Our target is a restriction alleviation protein of the Lar family, possibly just one domain of it. The family is named for easing the restriction of foreign DNA by bacterial hosts.

Target: MNYEPVPQLKPCPFCGKTPMMKWSLDKPIIECANRKCEIQPSTFLHVTTDNARKLASIWNKRKEDE

Where does the binder, an antibody Fv, sit? In the model it covers the target's N-terminal loop (Tyr3 to Pro11), the strands around Trp23 and Ile29, the loop at Arg35 and Lys36, and a helix edge at Ala52 and Leu55. The site mixes greasy patches with charges of both signs. Nobody has measured binding here: structures and outcomes alike are computed by a prediction model.

Starting design, VH then VL: VH: QVQLVQSGAEVKKPGASVKVSCKASGYKLRGAQIHWVRQAPGQGLEWIGEFLPGFRITNYNEKFKSKATMTVDTSTNTAYMELSSLRSEDTAVYYCASEWQVSRSDIDIYWGQGTLVTVSS VL: DIQMTQSPSSLSASVGDRVTITCSASSSDNIFYWYQQKPGKAPKLLIYDADILQSGVPSRFSGSGSGTDYTFTISSLQPEDIATYYCQQYLVPGSTFGQGTKVEIK

Co-folded model of the target and the binder:
């Protein structure tokens, strides 16, 4: 079984801290885990994929870079 | 009841390999984040690496990349760590620890009881 | 490449004394934990994310700090608090423990 390193994650666009890739309430997510972040964005409500690269690409997408 | 139970103590000669097991009960490792930590006699805690089995991701402390291999068998809910090319300085108690998200703001961390690996001639 | 400095390495105090342990990290992009370890036992989580007290942990234990500098306090040392205490930073992804602080009753 092939295991891969953690994909590169862009910082939280609101607080600048590195987000966490984890399982929360039985869902695979990326979220800002900084309790002092006023927004704490998360993929929780919309995106569900346990493919690490795909989930990372969704989190890393920045509208201003298009 | 959430529990991590590790395999028993091992005595090995230099150059050998050892595989330590960590069986979880009360939750599924697929949704967990698993850490391996070692503690040499009389010394502090040393992080070996982390494994996220649901994502099939590993992240090793650079010191241990060529020493340790972490795997999980989800059918038996058991994590494994294999140590290769053992040397006397690898003598330590090896712990597994599992981080489980209970809610968005709550995390539980559970520790195995430890596995002593002794490397001697 | 993250460095962690925990201080002091050991201390001896009387029952009822206030005990303070500090940790400094080389990076502010981290999540900070405090553990208690008694001889022959696995570490026990006391405080996560700098200041959140784990359920069932006595209120005499507390944590504070942000950025790179963190403090763990026992407000009134008790005999059962004899242990080694470790800070842990999790720099996502990756982790480092402090060197530990051995706490004894004199």
């Amino acid at each position: 079984m092939n295991y891969e390193p953690v994909p590169q994650l862009k910082p939280c666009p609101f607080c600048g801290k590195t987000p966490m890739m984890k399982w929360s309430l039985d869902k695979p997510i990326i979220e800002c885990a900084n309790r002092k972040c006023e927004i704490q964005p998360s993929t929780f409500l919309h995106v569900t994929t346990d493919n690490a690269r795909k989930l990372a690409s969704i989190w890393n997408k920045r509208k201003e870079d298009e | 009841q959430v529990q991590l139970v590790q395999s028993g103590a091992e005595v090995k000669k230099p150059g050998a390999s050892v595989k330590v097991s960590c069986k979880a009960s009360g939750y599924k490792l697929r949704g967990a984040q698993i850490h391996w930590v070692r503690q040499a006699p009389g010394q502090g805690l040393e992080w070996i690496g982390e494994f996220l089995p649901g994502f099939r991701i590993t992240n090793y402390n650079e010191k241990f990349k060529s020493k340790a291999t972490m795997t999980v068998d989800t059918s038996t809910n058991t994590a494994y760590m294999e140590l290769s090319s053992l040397r006397s300085e690898d003598t330590a108690v090896y712990y597994c620890a599992s981080e489980w998200q209970v809610s968005r703001s709550d995390i539980d961390i559970y520790w195995g009881q430890g596995t002593l690996v002794t490397v001697s001639s | 490449d993250i460095q962690m400095t925990q201080s002091p390495s050991s201390l001896s105090a009387s029952v009822g004394d206030r005990v303070t342990i500090t940790c400094s990290a080389s990076s502010s992009d981290n999540i900070f934990y405090w553990y208690q370890q008694k001889p022959g036992k696995a570490p026990k989580l006391l405080i996560y994310d700098a200041d959140i007290l784990q359920s069932g942990v006595p209120s005499r234990f507390s944590g504070s700090g942000s950025g790179t500098d963190y403090t763990f306090t026992i407000s009134s040392l008790q005999p059962e608090d004899i242990a080694t205490y470790y800070c842990q930073q999790y720099l996502v992804p990756g982790s480092t423990f402090g060197q530990g602080t051995k706490v004894e009753i004199k």

Each chain is numbered sequentially from its first residue. The starting design is our first incumbent, and each round tests edits on the incumbent of the moment.

### Round 1: VH F55L/I57E

How do we rate VH F55L/I57E: helps, hurts, or neutral?

Prediction: Hurts, and by a large margin; the incumbent stays. Both positions are in CDR-H2. Phe55 lies across Met21, Lys22, Trp23, Pro28, Asp50, Ala52 and Leu55, while Ile57 meets Val6, Pro7 and Ala52. The model finds no trustworthy placement for either replacement. A likely reason is that Glu57 brings charge to a mostly nonpolar patch, though F55L may share the blame.

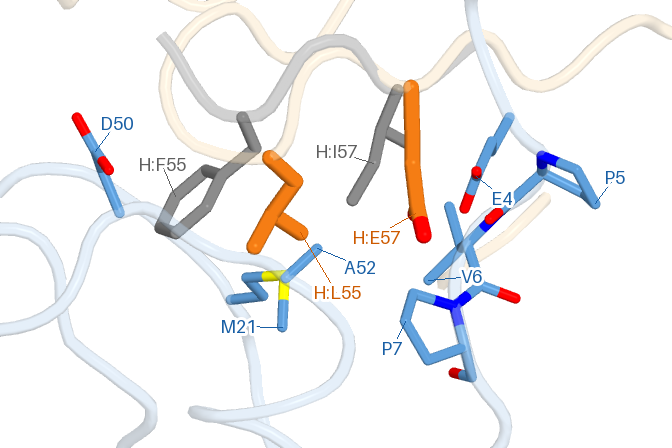
VH F55L/I57E laid onto the earlier design's pose, near Val6, Pro7, Met21 and Ala52 (old side chains gray, new ones orange, target residues blue). Dashes in these pictures mark polar contacts in a single prediction; the text follows the consensus of the predictions, so the two can differ.

### Round 2: VH R30K/G54R

Is VH R30K/G54R a better binder, a worse binder, or equivalent?

Prediction: Worse binder, by a wide margin; the incumbent stays. In CDR-H1, Arg30 rests on Trp23 and forms a salt bridge with Asp50. In CDR-H2, Gly54 only grazes those same two residues. Neither new side chain gets a reliable placement. Lys30 keeps the positive charge, so the bulk of Arg54 beside Trp23 is perhaps the likelier problem, but the pair was not separated.

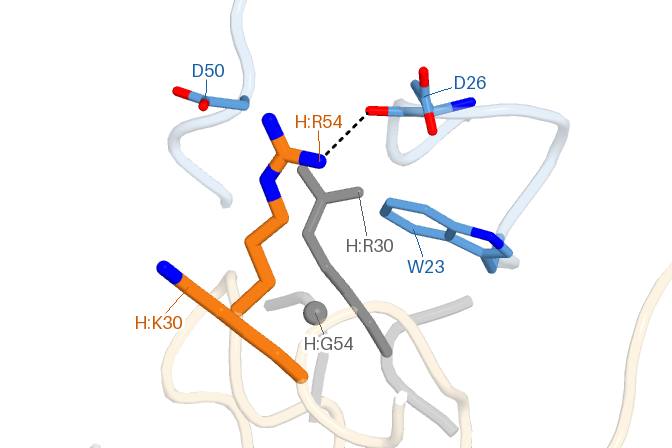
VH R30K/G54R beside the target's Trp23, Asp26 and Asp50.

### Round 3: VH R30Y/I57V

Does VH R30Y/I57V improve, impair, or maintain binding?

Prediction: Likely improves. The variant is the new incumbent, and both edits carry forward. Tyr30 still rests on Trp23 but trades the salt bridge with Asp50 for an H-bond. Val57 touches Pro5 and Val6, giving up Pro7 and Ala52. Nearby, Thr58 gains a backbone-to-backbone H-bond with Val6. Perhaps the smaller Val57 lets the loop settle closer, but the contacts alone don't prove it.

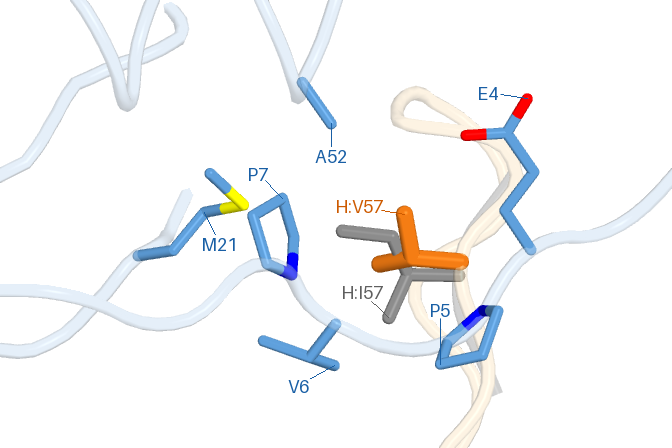
VH I57V beside the target's Pro5, Val6, Pro7 and Ala52.

### Round 4: VH G31K/VL V92N

What does VH G31K/VL V92N do to the binder's affinity for the target?

Prediction: Raises it. Both edits carry forward into a new incumbent. Gly31 in CDR-H1 only brushes Trp23; Lys31 lies against it and adds a salt bridge with Asp26. In CDR-L3, Val92 touches Pro19 and Met20, whereas Asn92 uses its side chain to H-bond the backbone of Leu9 and its own backbone to H-bond Thr18. Opposite charges at one site and a polar partner at the other plausibly both help; their shares are unknown.

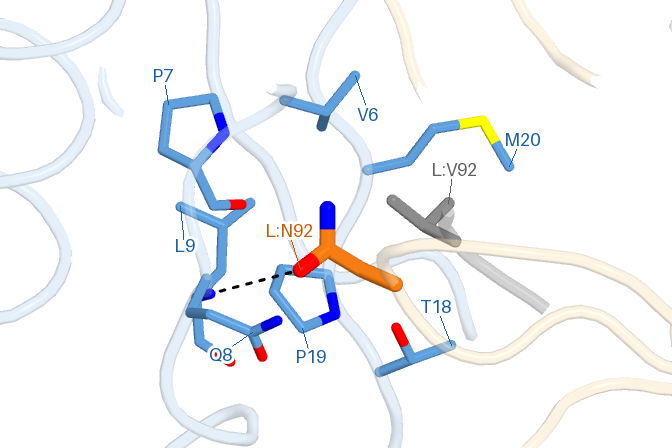
VL V92N beside the target's Leu9, Thr18, Pro19 and Met20.

### Round 5: VH E50S/VL N92S

Is VH E50S/VL N92S favourable or unfavourable for binding?

Prediction: Unfavourable; the incumbent stays. Glu50 in CDR-H2 touches Val6, and Ser50 reaches nothing steadily. In CDR-L3, Ser92 merely grazes Thr18, losing the H-bonds to Leu9 and Thr18. VH Arg56 also loses its links to Asp50. Both serines are shorter than what they replace, which may explain the missing contacts.

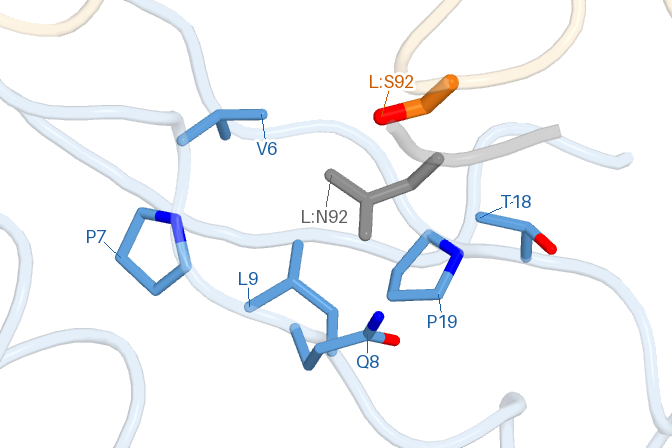
VL N92S beside the target's Leu9, Thr18 and Pro19.

### Round 6: VH E50D/F55L

With VH E50D/F55L, would the binder hold the target more firmly?

Prediction: No, far less firmly; the incumbent stays. Asp50 loses the touch on Val6. Leu55 keeps Met21, Pro28, Asp50 and Ala52 but gives up Lys22, Trp23 and Leu55 of the target. Leucine has no aromatic ring and covers less surface, a probable part of the loss, though E50D came along with it.

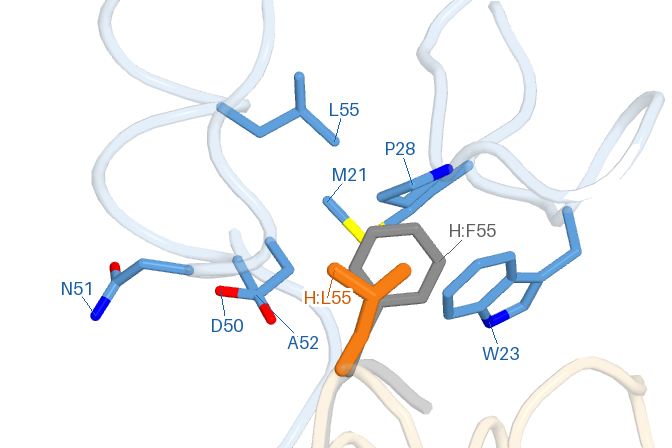
VH F55L beside the target's Met21, Trp23, Pro28 and Ala52.

### Round 7: VH E99M/VL D49E

How do we rate VH E99M/VL D49E: helps, hurts, or neutral?

Prediction: Neutral; the incumbent stays. In CDR-H3, Glu99 grazes Met20, and Met99 makes fuller contact. In CDR-L2, Asp49 bonds to the backbone of Arg35 and forms a salt bridge with Lys36; Glu49 keeps the Arg35 bond but loses Lys36. Glutamate preserves the negative charge facing a basic patch, which may be why little changes.

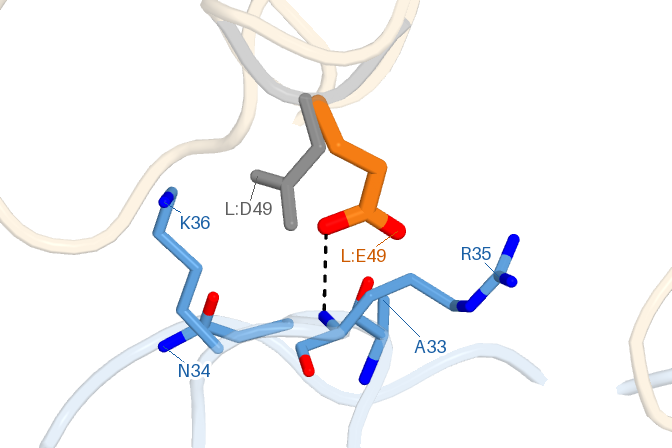
VL D49E beside the target's Asn34, Arg35 and Lys36.

### Round 8: VH S105E/VL N92K

Is VH S105E/VL N92K a better binder, a worse binder, or equivalent?

Prediction: Worse binder; the incumbent stays. Glu105 in CDR-H3 gains contact with Arg35, which Ser105 only grazes. Lys92, however, swaps the H-bonds to Leu9 and Thr18 for contact with Met20. Losing those polar links may outweigh the gain at Arg35.

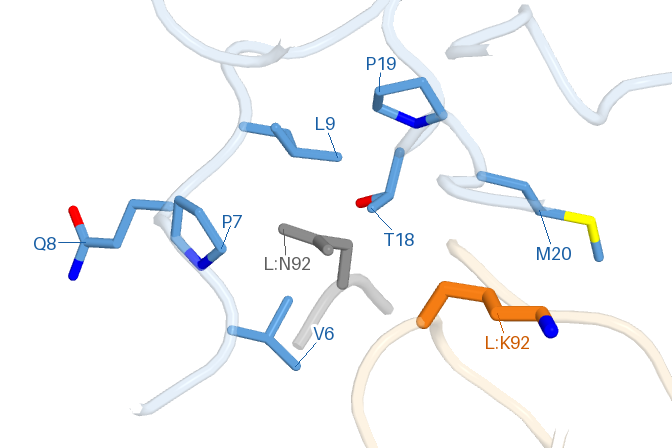
VL N92K beside the target's Leu9, Thr18 and Met20.

### Round 9: VH F51Y/VL P93L

Does VH F51Y/VL P93L improve, impair, or maintain binding?

Prediction: Likely impairs, and severely; the incumbent stays. In CDR-H2, Tyr51 still lies on the target's Tyr3, just as Phe51 does. In CDR-L3, Pro93 touches Val6, but Leu93 only skims Thr18. The lost nonpolar contact may contribute, yet these changes look too small to explain so large a drop.

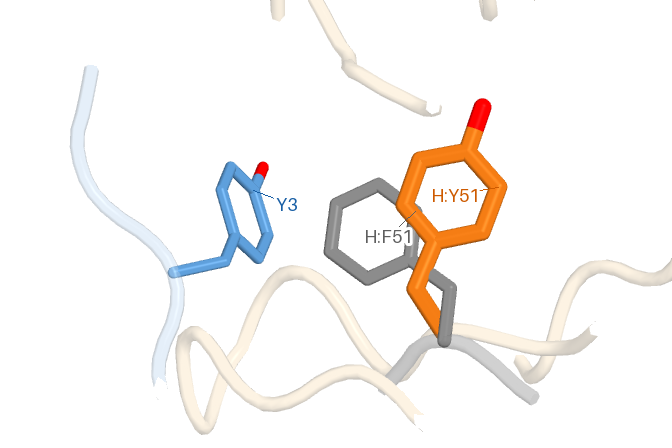
VH F51Y beside the target's Tyr3.

### Round 10: VH Y30R/V57F

What does VH Y30R/V57F do to the binder's affinity for the target?

Prediction: Lowers it a great deal; the incumbent stays. Arg30 grazes Trp23, little different from Tyr30. Phe57 reaches more of the target than Val57, adding Pro7, Met21 and Ala52, yet VH Phe55 loses Asp50 and Leu55, and Arg56 loses its bond to the Asp50 backbone. The larger ring may be pushing its neighbours aside.

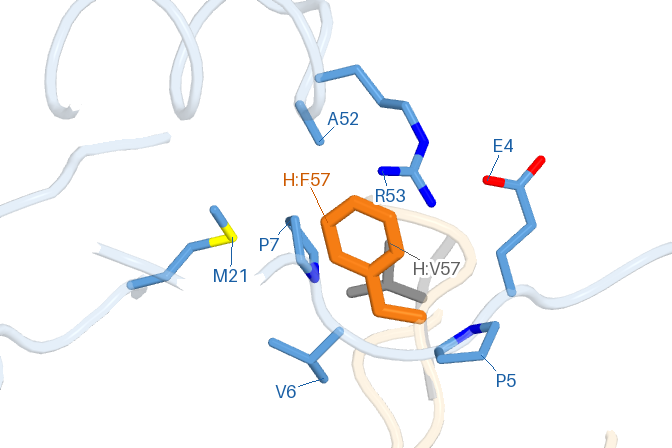
VH V57F beside the target's Val6, Pro7, Met21 and Ala52.

### Round 11: VH K31V/F55A

Is VH K31V/F55A favourable or unfavourable for binding?

Prediction: Strongly unfavourable; the incumbent stays. Val31 still touches Trp23 but cannot form the salt bridge with Asp26. Ala55 only skims Met21, Trp23, Pro28 and Ala52, where Phe55 has broad contact. Removing a charge and a large aromatic side chain together plausibly costs a lot.

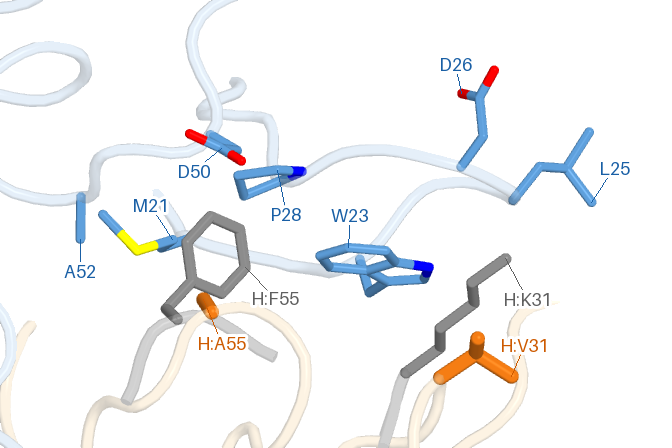
VH K31V/F55A beside the target's Met21, Trp23, Asp26 and Pro28.

### Round 12: VH V57I/VL N92F

With VH V57I/VL N92F, would the binder hold on more firmly?

Prediction: No, far less firmly; the incumbent stays. Ile57 trades Glu4 for Pro7. Phe92 covers Val6, Leu9, Met20 and Met21 but makes neither of Asn92's H-bonds, and VH Arg56 loses Asp50. More greasy contact perhaps fails to repay the lost polar links.

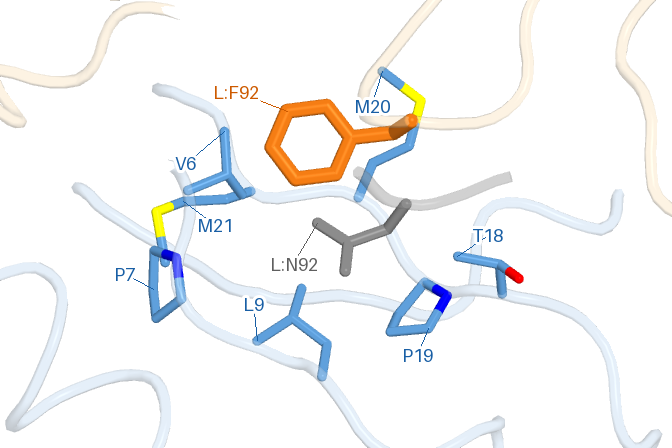
VL N92F beside the target's Val6, Leu9, Met20 and Met21.

### Round 13: VH T58S/D106F

How do we rate VH T58S/D106F: helps, hurts, or neutral?

Prediction: Hurts; the incumbent stays. Ser58 in CDR-H2 keeps the backbone H-bonds with Glu4 and Val6 but loses contact with Tyr3, perhaps because it lacks threonine's methyl group. In CDR-H3, Asp106 grazes Arg35, and Phe106 finds no steady partner.

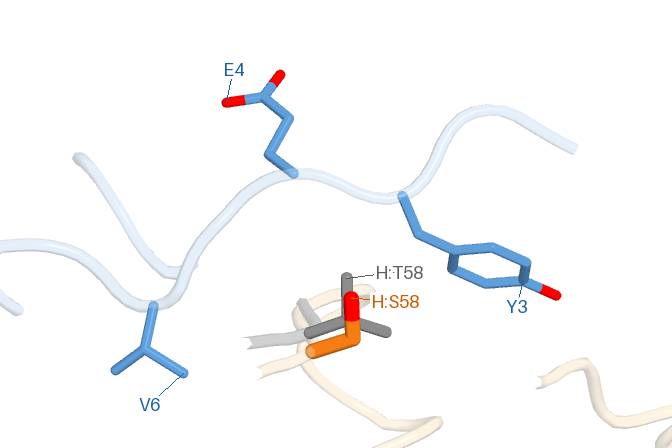
VH T58S beside the target's Tyr3, Glu4 and Val6.

### Round 14: VH L52V/VL Y33K

Is VH L52V/VL Y33K a better binder, a worse binder, or equivalent?

Prediction: Worse binder, by a wide margin; the incumbent stays. Leu52 in CDR-H2 sits on Met21, which the shorter Val52 only skims. In CDR-L1, Tyr33 grazes Met20, and Lys33 has no steady contact. Less nonpolar cover over the methionines is a possible cause.

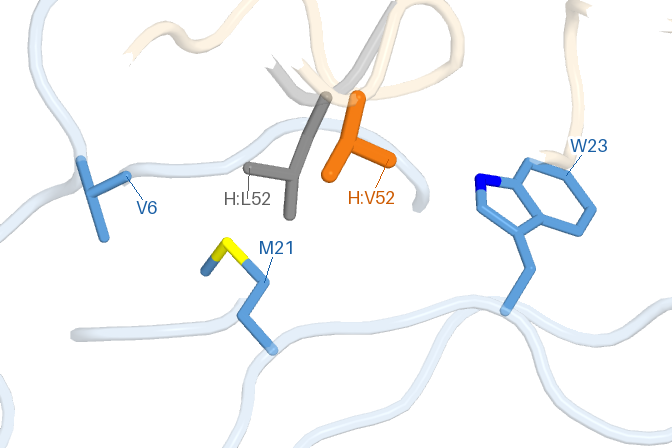
VH L52V beside the target's Val6, Met21 and Trp23.

### Round 15: VH V57L/VL L91F

Does VH V57L/VL L91F improve, impair, or maintain binding?

Prediction: Likely impairs, and heavily; the incumbent stays. Leu57 gains Pro7 and Ala52 but drops Pro5, while VH Phe55 and Arg56 lose contacts with Asp50. In CDR-L3, Phe91 skims Thr18 just as Leu91 does. Leucine's extra bulk may disturb the loop.

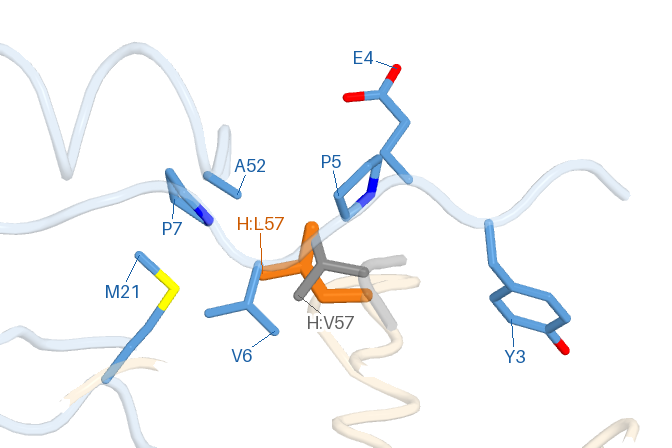
VH V57L beside the target's Val6, Pro7, Met21 and Ala52.

### What this target wants

The overall best is the round 4 design: the start plus VH R30Y/G31K/I57V and VL V92N. It is predicted to be far better than the start.

Final design, VH then VL: VH: QVQLVQSGAEVKKPGASVKVSCKASGYKLYKAQIHWVRQAPGQGLEWIGEFLPGFRVTNYNEKFKSKATMTVDTSTNTAYMELSSLRSEDTAVYYCASEWQVSRSDIDIYWGQGTLVTVSS VL: DIQMTQSPSSLSASVGDRVTITCSASSSDNIFYWYQQKPGKAPKLLIYDADILQSGVPSRFSGSGSGTDYTFTISSLQPEDIATYYCQQYLNPGSTFGQGTKVEIK

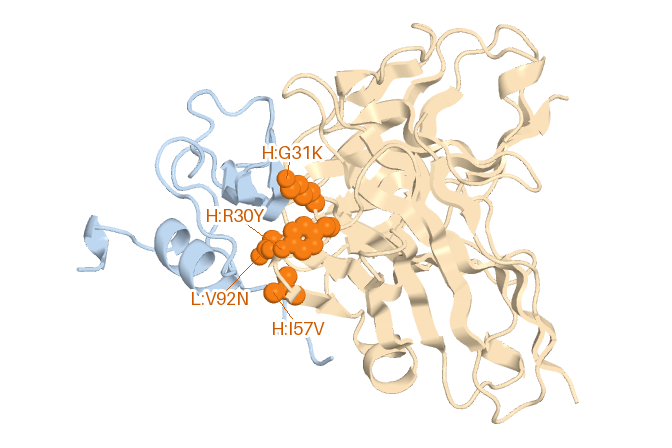
The whole final complex, target pale blue and binder pale orange, with the side chains that differ from the start as orange spheres.

So what do the predictions favor? Most edits came in pairs, so these lessons are tentative. CDR-H2 carries much of the interface. Keep a large aromatic at VH 55, over Met21, Trp23 and Pro28: leucine and alanine appear only in far worse variants. At VH 57, favor compact, nonpolar valine; glutamate, phenylalanine, isoleucine and leucine all accompany large losses, even when they reach more of the target. Leucine at VH 52 suits Met21.

Near Trp23 and Asp26, a lysine at VH 31 offers both contact and opposite charge. At VL 92, favor asparagine, whose polar links to Leu9 and Thr18 are missing with serine, lysine and phenylalanine. At VL 49, an acid suits Arg35 and Lys36, and either aspartate or glutamate seems tolerated. Above all, avoid judging an edit by its contact area alone: bulk that disturbs VH Phe55 or the Arg56 link to Asp50 tends to come with a worse prediction.